Nanobody mutations against a DUF2007 domain-containing protein

The nanobody covers a patch of helices, strands and loops on a DUF2007 domain-containing protein from Christensenella, a surface that mixes positively charged side chains with hydrophobic ones. All structures and binding effects here are predictions from computer models, not measurements.

Target sequence, possibly one domain of the protein: MIPCRRQEILKTPSVQKFSEVKNFLASKQILCDYSIDYRCHTGKCGEMRHLYVRDADYTRACEALRVILGAG

Starting nanobody: QVQLVESGGGLVQAGGSLTLSCVASGRTDDIYSMGWFRQAPGKEREFVAAINLRSGSTNYADSVKGRFTISRDDAKNTVYLQMNSLKPEETAVYYCAASLNPNFPTIALFYDYWGQGTQVTVSS

Predicted structure:
Amino acid sequence: MIPCRRQEILKTPSVQKFSEVKNFLASKQILCDYSIDYRCHTGKCGEMRHLYVRDADYTRACEALRVILGAG
Amino acid sequence: QVQLVESGGGLVQAGGSLTLSCVASGRTDDIYSMGWFRQAPGKEREFVAAINLRSGSTNYADSVKGRFTISRDDAKNTVYLQMNSLKPEETAVYYCAASLNPNFPTIALFYDYWGQGTQVTVSS
């Protein structure tokens, strides 16, 4: 169960980036929650994906992402 | 959607200066940060500089600190990269990028929108 407090760690229109980051955090046993917003601009609509982690996990999640992406 | 168009690239002598521009259009009110990345032939794309459009905070790669300055013109949705004291190893295609995320301003993965790039060539 995800606690009431959560922080957004990624906002992206890309399903691929969303899945990559979510799967990576899951591999580090960091619990994730998400939401999908529909955004419309001048008659065009798209999906915006938001990925969240628990407040207590935010710093650990950021460090894990920084290490993997910085190693490349 | 956001479109980014770079300009200002070209040929310059070592020690010279060049200013790159990036004009953003489309849903620009969603953009949190804009930045510059570069890719030399045979090398990976690397971070150069970024500016947070809400706070004005800047980030620079260590290799360019003190020589490059990123700035913005809010009225024109334009970000500039002033490059001084250019070195031949800075020859690369320079890409403008935009991010919707407040975190990770130096990491390309978090930038969803990219320009086509502008060539900068620094001759010896």
């Amino acid at each position: 169960m995800i606690p009431c407090r959560r922080q957004e760690i990624l906002k992206t229109p890309s399903v691929q980036k969303f899945s990559e980051v979510k799967n990576f955090l899951a591999s580090k046993q960091i619990l994730c929650d998400y939401s999908i917003d529909y955004r419309c601009h001048t008659g065009k609509c798209g999906e915006m994906r938001h990925l969240y982690v628990r407040d207590a996990d935010y710093t650990r999640a950021c460090e894990a992402l920084r290490v993997i992406l910085g190693a490349g | 959607q956001v479109q980014l168009v770079e300009s200002g690239g070209g040929l310059v002598q070592a020690g010279g200066s060049l200013t790159l521009s990036c004009v953003a259009s489309g849903r620009t009110d969603d953009i949190y940060s804009m930045g510059w990345f570069r890719q030399a032939p045979g090398k990976e794309r690397e971070f150069v500089a970024a500016i947070n459009l809400r706070s004005g905070s800047t980030n620079y790669a260590d290799s360019v600190k003190g020589r490059f300055t990123i700035s913005r013109d809010d009225a024109k949705n334009t970000v500039y990269l002033q490059m001084n004291s250019l070195k031949p190893e800075e020859t690369a295609v320079y890409y403008c990028a935009a991010s919707l995320n407040p975190n990770f301003p130096t990491i390309a993965l978090f930038y969803d929108y990219w320009g086509q790039g502008t060539q900068v060539t620094v001759s010896s």

Numbering runs sequentially along each chain, not by an antibody scheme. The nanobody's CDR3 loop makes most of the starting contacts, helped by Arg27 and Asp30 in CDR1. Every mutation is in the nanobody, and each variant is built from and compared with the working design, the best so far.

1. What does Asn101→Gln do, where the CDR3 asparagine lies against target Leu10 and Lys11 and hydrogen-bonds to the Lys11 backbone? Predicted affinity holds about level, so Asn101 stays. Glutamine packs less against Lys11 but keeps the Leu10 contact and the hydrogen bond, which apparently tolerates a longer amide.

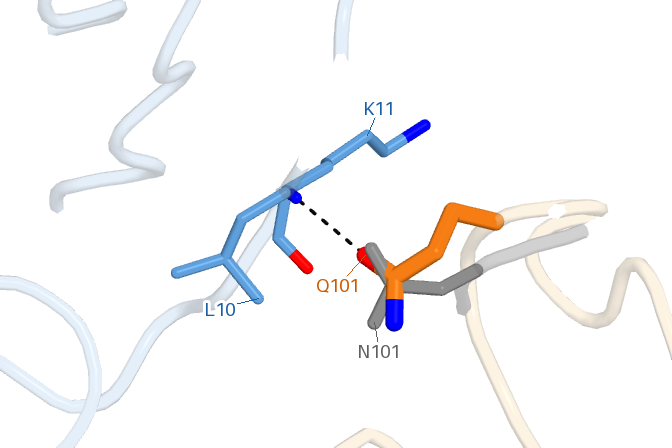
Asn101→Gln beside target Leu10 and Lys11, with the old side chain gray, the new one orange and target residues blue. Each close-up shows one of several predicted models, with close polar atoms joined by dashes; some don't hold up in repeat predictions, and the text doesn't count them.

2. How does Tyr111→Val fare, given that this CDR3 residue makes a backbone hydrogen bond to target Lys17? It is predicted to weaken binding sharply, and no reliable binding arrangement emerges. Valine has the same backbone atoms, so the contact alone does not explain this; the tyrosine ring may support the loop's shape.

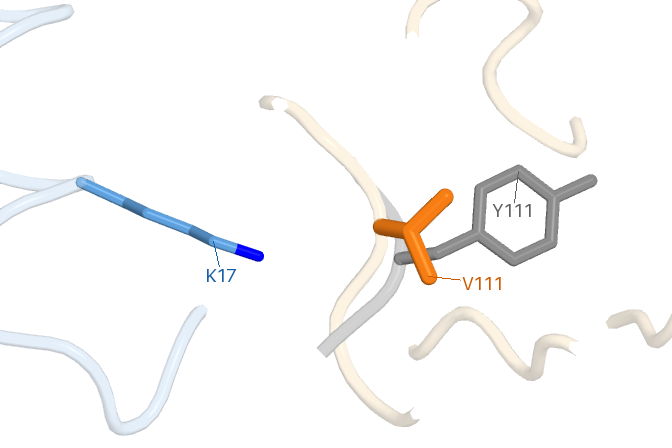
Tyr111→Val near target Lys17, with the variant laid onto the earlier design's pose.

3. What follows from Leu100→Tyr with Phe104→Gln in CDR3, where leucine touches target Lys11 and Met48, and phenylalanine touches target Cys62, Leu65 and Arg66? Predicted affinity rises, and both mutations enter the working design. The larger Tyr100 also reaches target Pro13, while Gln104 keeps only Cys62. The nanobody shifts, and its Ile107, Leu109 and Phe110 find new contacts as some others lapse. The gain cannot be assigned to either mutation alone.

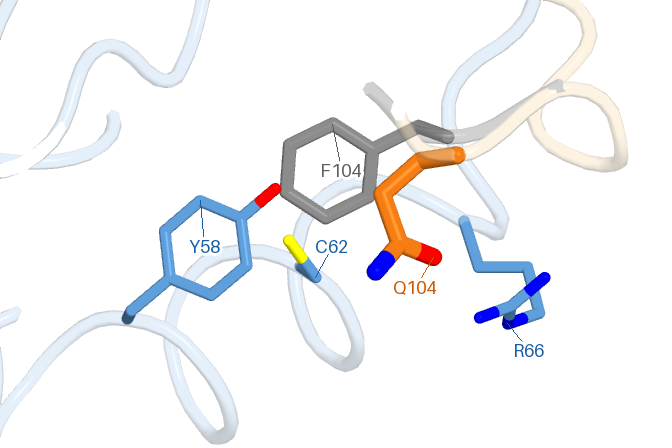
Phe104→Gln among target Tyr58, Cys62 and Arg66, with the old binder laid onto the new pose.

4. What happens with Thr106→Asp, at a CDR3 threonine hydrogen-bonded to target Arg66? This variant is predicted to bind much better and becomes the working design. Aspartate packs against Arg66 and forms a salt bridge with it, while nanobody Ile107 gains target Leu65. Pairing opposite charges in place of a neutral hydrogen bond is the likely reason.

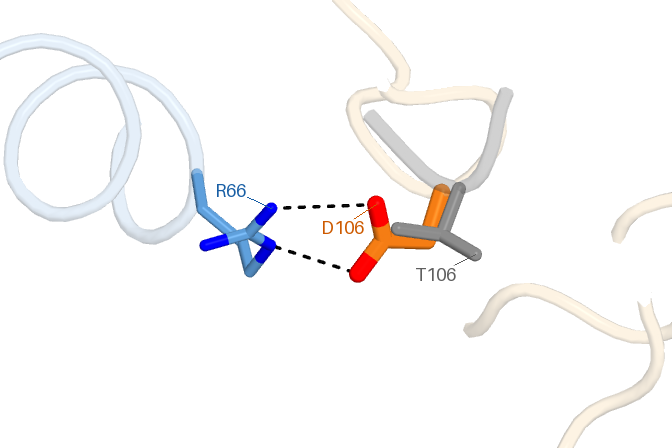
Thr106→Asp next to target Arg66.

5. Does Arg27→Lys matter, at a CDR1 arginine that only grazes target Lys44? Predicted affinity hardly moves, and arginine is retained. Lysine keeps the positive charge and the same glancing contact, so the target probably sees little difference.

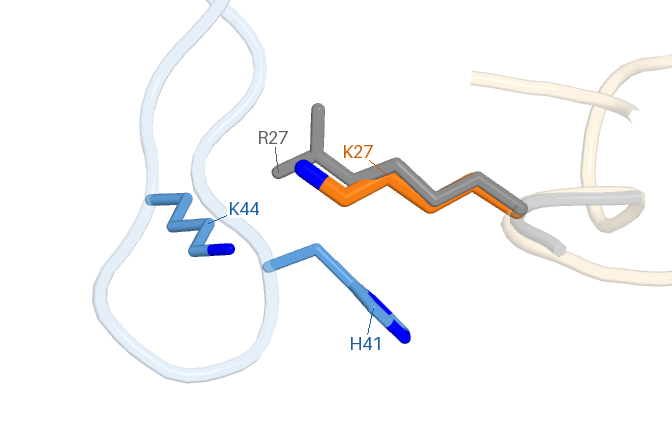
Arg27→Lys near target His41 and Lys44.

6. What comes of Asn101→Asp with Ile107→Leu, where asparagine holds target Leu10 and Lys11, and isoleucine rests on the helix at target Cys62, Leu65 and Arg66? Predicted affinity falls steeply. Asp101 loses the hydrogen bond to the Lys11 backbone and sits near the like charge of target Glu8, while Leu107 touches only Arg66. Either repulsion or thinner packing could be responsible, despite new hydrogen bonds from nanobody Asn103 and Gln104.

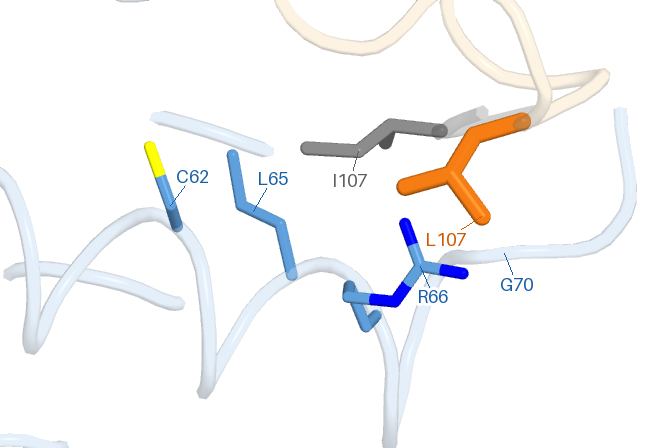
Ile107→Leu beside target Cys62, Leu65, Arg66 and Gly70.

7. How does Asn103→Ile play out, at a CDR3 asparagine that just brushes target Tyr58? The variant is predicted to bind far worse. Isoleucine only skims target Gln7, Glu8 and Tyr58. Nanobody Asn101 trades its hydrogen bond to the target's Lys11 backbone for one to Ile9, and nanobody Asp30 loses its salt bridge with target Arg39. A branched hydrophobic group may disturb how the loop sits in these polar surroundings.

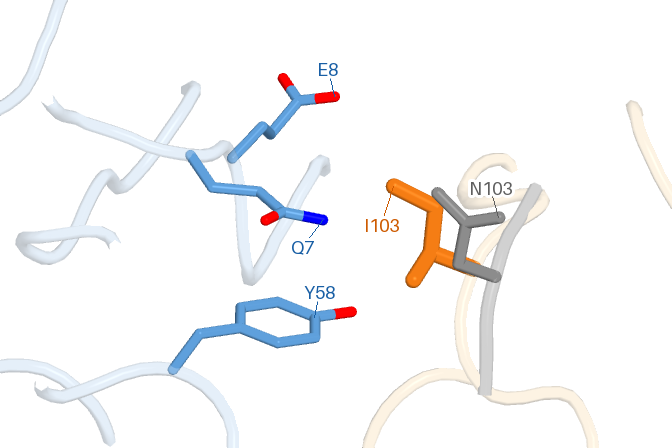
Asn103→Ile near target Gln7, Glu8 and Tyr58.

8. What is the effect of Asp106→Met, where aspartate packs against target Arg66 and forms a salt bridge with it? It is predicted to weaken binding greatly. Methionine still lies against the arginine but cannot pair with its charge, which suggests that the charge is what makes aspartate valuable here.

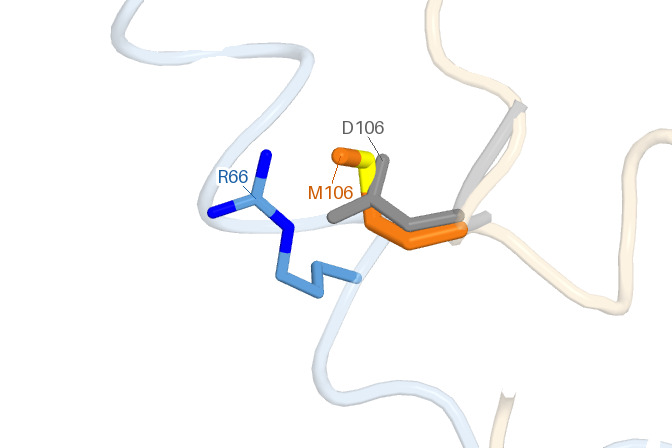
Asp106→Met next to target Arg66.

9. What about Gln104→Phe, now that the glutamine touches target Cys62 and hydrogen-bonds to target Arg66? Predicted affinity falls a long way. The restored phenylalanine keeps Cys62 but cannot make the hydrogen bond, and nanobody Asp106 no longer packs against Arg66. With Asp106 present, glutamine seems the better partner for this arginine.

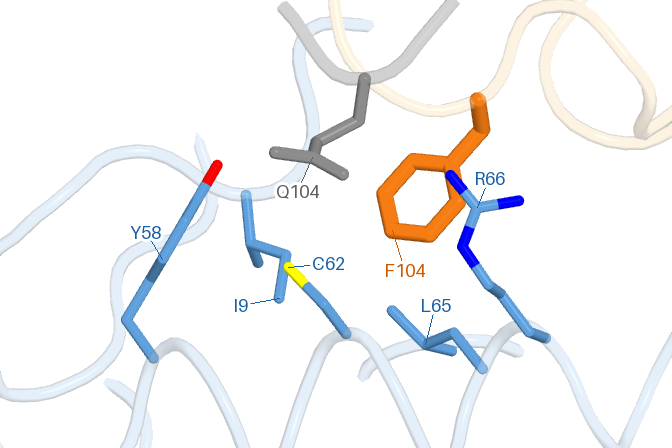
Gln104→Phe among target Ile9, Tyr58, Cys62, Leu65 and Arg66.

10. What do Tyr111→His and Tyr113→His do together, when the first tyrosine's backbone bonds to target Lys17 and the second, also in CDR3, grazes target Pro13? The pair is predicted to bind much worse, and its placement on the target is uncertain. Smaller, more polar rings may support the loop less well, though their effects cannot be separated.

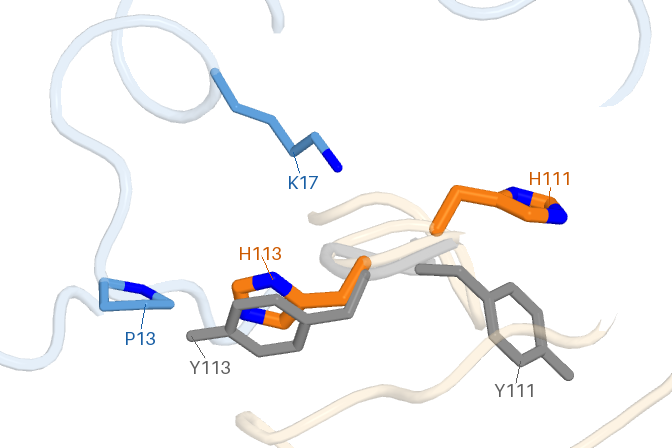
Tyr111→His and Tyr113→His near target Pro13 and Lys17, with the variant laid onto the earlier design's pose.

11. How does Asp30→Ser with Tyr100→Glu turn out, where aspartate forms a salt bridge with target Arg39 and tyrosine covers target Lys11, Pro13 and Met48? Predicted affinity falls sharply. Ser30 makes no lasting contact, and Glu100 only skims the tyrosine's three partners, despite being opposite in charge to Lys11. The lost salt bridge, the lost packing or both may be the cause.

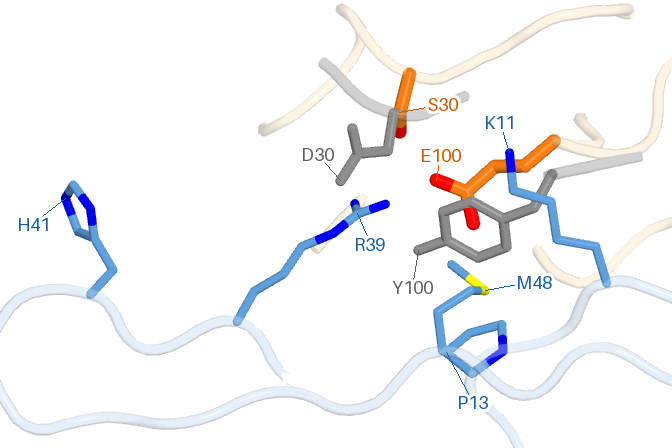
Tyr100→Glu and Asp30→Ser with target Lys11, Pro13, Arg39, His41 and Met48.

12. What does Tyr111→Ser do at the residue whose backbone bonds to target Lys17? It is predicted to weaken binding severely, leaving no dependable model of the complex. Serine offers a hydroxyl without the ring, so a hydroxyl alone does not appear to replace tyrosine.

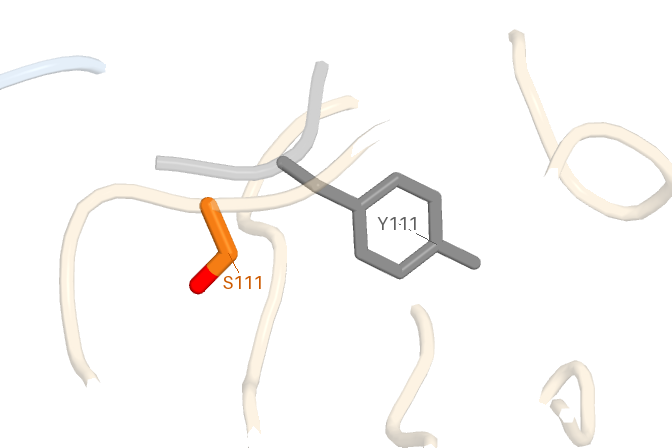
Tyr111→Ser, with no target residue close enough to be drawn.

13. What results from Tyr100→Asp with Tyr111→Glu, replacing the ring on target Lys11, Pro13 and Met48 and the residue bonded to target Lys17? The variant is predicted to bind far worse, and the model cannot place it with confidence. Acids near lysines do not seem to make up for two lost rings, although the change at 111 might account for this by itself.

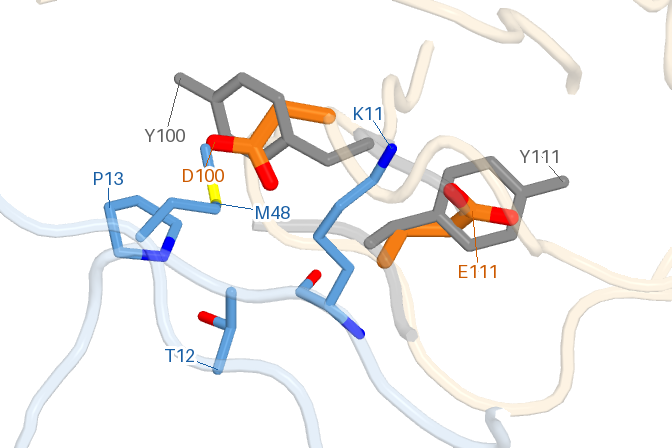
Tyr100→Asp and Tyr111→Glu near target Lys11, Thr12, Pro13 and Met48, with the variant laid onto the earlier design's pose.

14. How does Leu109→Phe fare, where the CDR3 leucine touches target Val21 and makes a backbone hydrogen bond to target Lys17? It is predicted to strengthen binding and joins the working design. Phenylalanine keeps both contacts and also packs against target Lys17 and Leu69, probably filling this hydrophobic patch more fully. Nanobody Phe37 and the Asp106 backbone now meet target Gly72, and nanobody Asn103 bonds to target Tyr58, though Gln104 loses its bond to target Arg66.

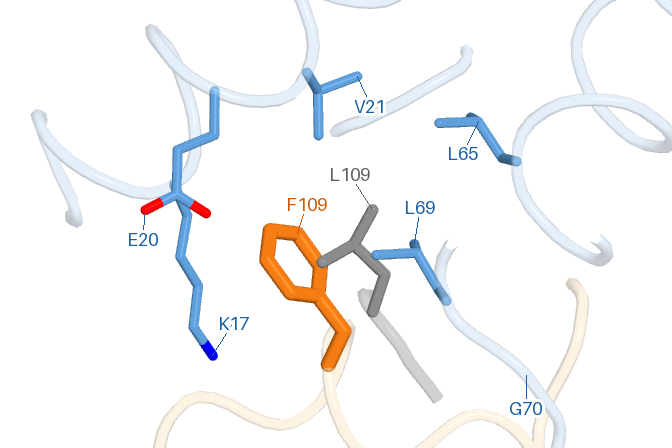
Leu109→Phe among target Lys17, Glu20, Val21, Leu65, Leu69 and Gly70.

15. What does Phe110→Tyr change, at a CDR3 ring resting on target Leu10 and Leu69? Predicted affinity is essentially unchanged, so phenylalanine remains. Tyrosine keeps Leu10 but loses Leu69, while nanobody Ile107 gains target Gly70. The hydroxyl seems to be tolerated without adding anything.

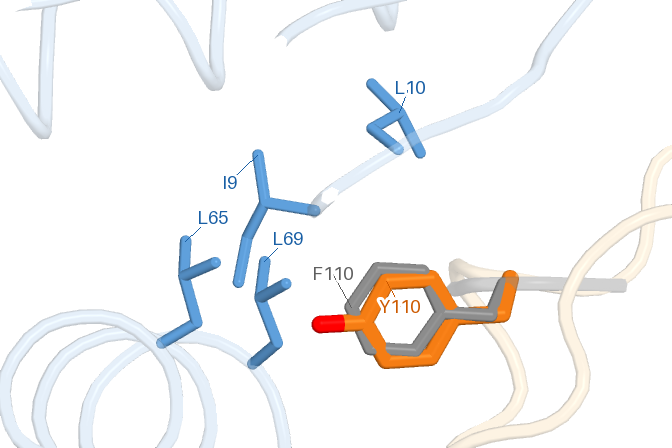
Phe110→Tyr beside target Ile9, Leu10, Leu65 and Leu69.

16. What follows from Asn103→Asp with Phe109→Leu, where asparagine hydrogen-bonds to target Tyr58 and phenylalanine lies on target Lys17, Val21 and Leu69? This variant is predicted to bind worse. Asp103 only brushes Tyr58, Leu109 packs on Val21 alone, and the contacts with target Gly72 disappear. Undoing the gain at 109 could explain the decline, so the aspartate's own effect is unclear.

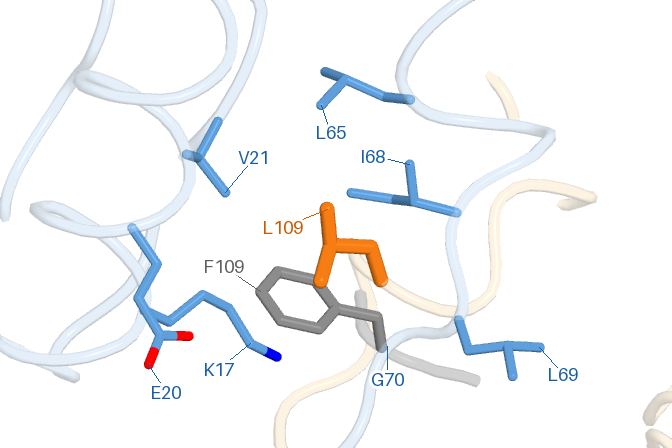
Phe109→Leu among target Lys17, Glu20, Val21, Leu65, Ile68, Leu69 and Gly70.

17. What happens with Arg27→Leu, where the arginine now sits near the like charge of target Arg39? Predicted affinity stays about the same, and Arg27 is kept. Leucine removes the charge but finds no steady partner, suggesting that the repulsion costs little.

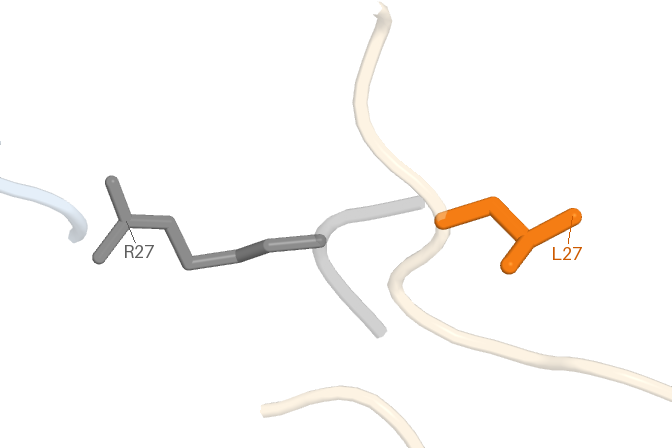
Arg27→Leu, with the old binder laid onto the new pose and no target residue close enough to be drawn.

The best design overall is variant 14, which carries Leu100→Tyr, Phe104→Gln, Thr106→Asp and Leu109→Phe. Its interface is modelled with confidence, and it is predicted to bind far better than the starting nanobody.

Final sequence: QVQLVESGGGLVQAGGSLTLSCVASGRTDDIYSMGWFRQAPGKEREFVAAINLRSGSTNYADSVKGRFTISRDDAKNTVYLQMNSLKPEETAVYYCAASYNPNQPDIAFFYDYWGQGTQVTVSS

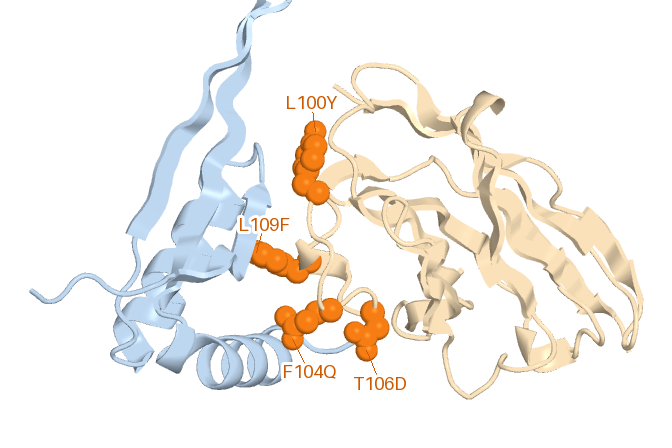
The final complex, with the target pale blue, the binder pale orange and the side chains that differ from the start as orange spheres.

So what does this target want from a binder? The predictions favor a CDR3 that combines well-placed charge with broad hydrophobic packing. They most clearly support aspartate at nanobody position 106, facing target Arg66, with glutamine rather than phenylalanine at 104. They also favor phenylalanine at 109, over target Lys17, Val21 and Leu69, and keeping tyrosine at 111. The predicted contact pattern calls for an amide at 101 beside the target's Lys11 backbone, asparagine at 103 near target Tyr58, and an aromatic ring at 110 on target Leu10.

Tyrosine at 100, isoleucine at 107 and aspartate at 30 appear worth keeping, though each was changed only alongside another mutation. Nanobody Asp112, never varied, pairs with target Lys17, and position 27 looks permissive. The predictions argue against removing the charge at 106, putting isoleucine at 103, losing the tyrosine at 111, or adding an acid simply because a target lysine is nearby.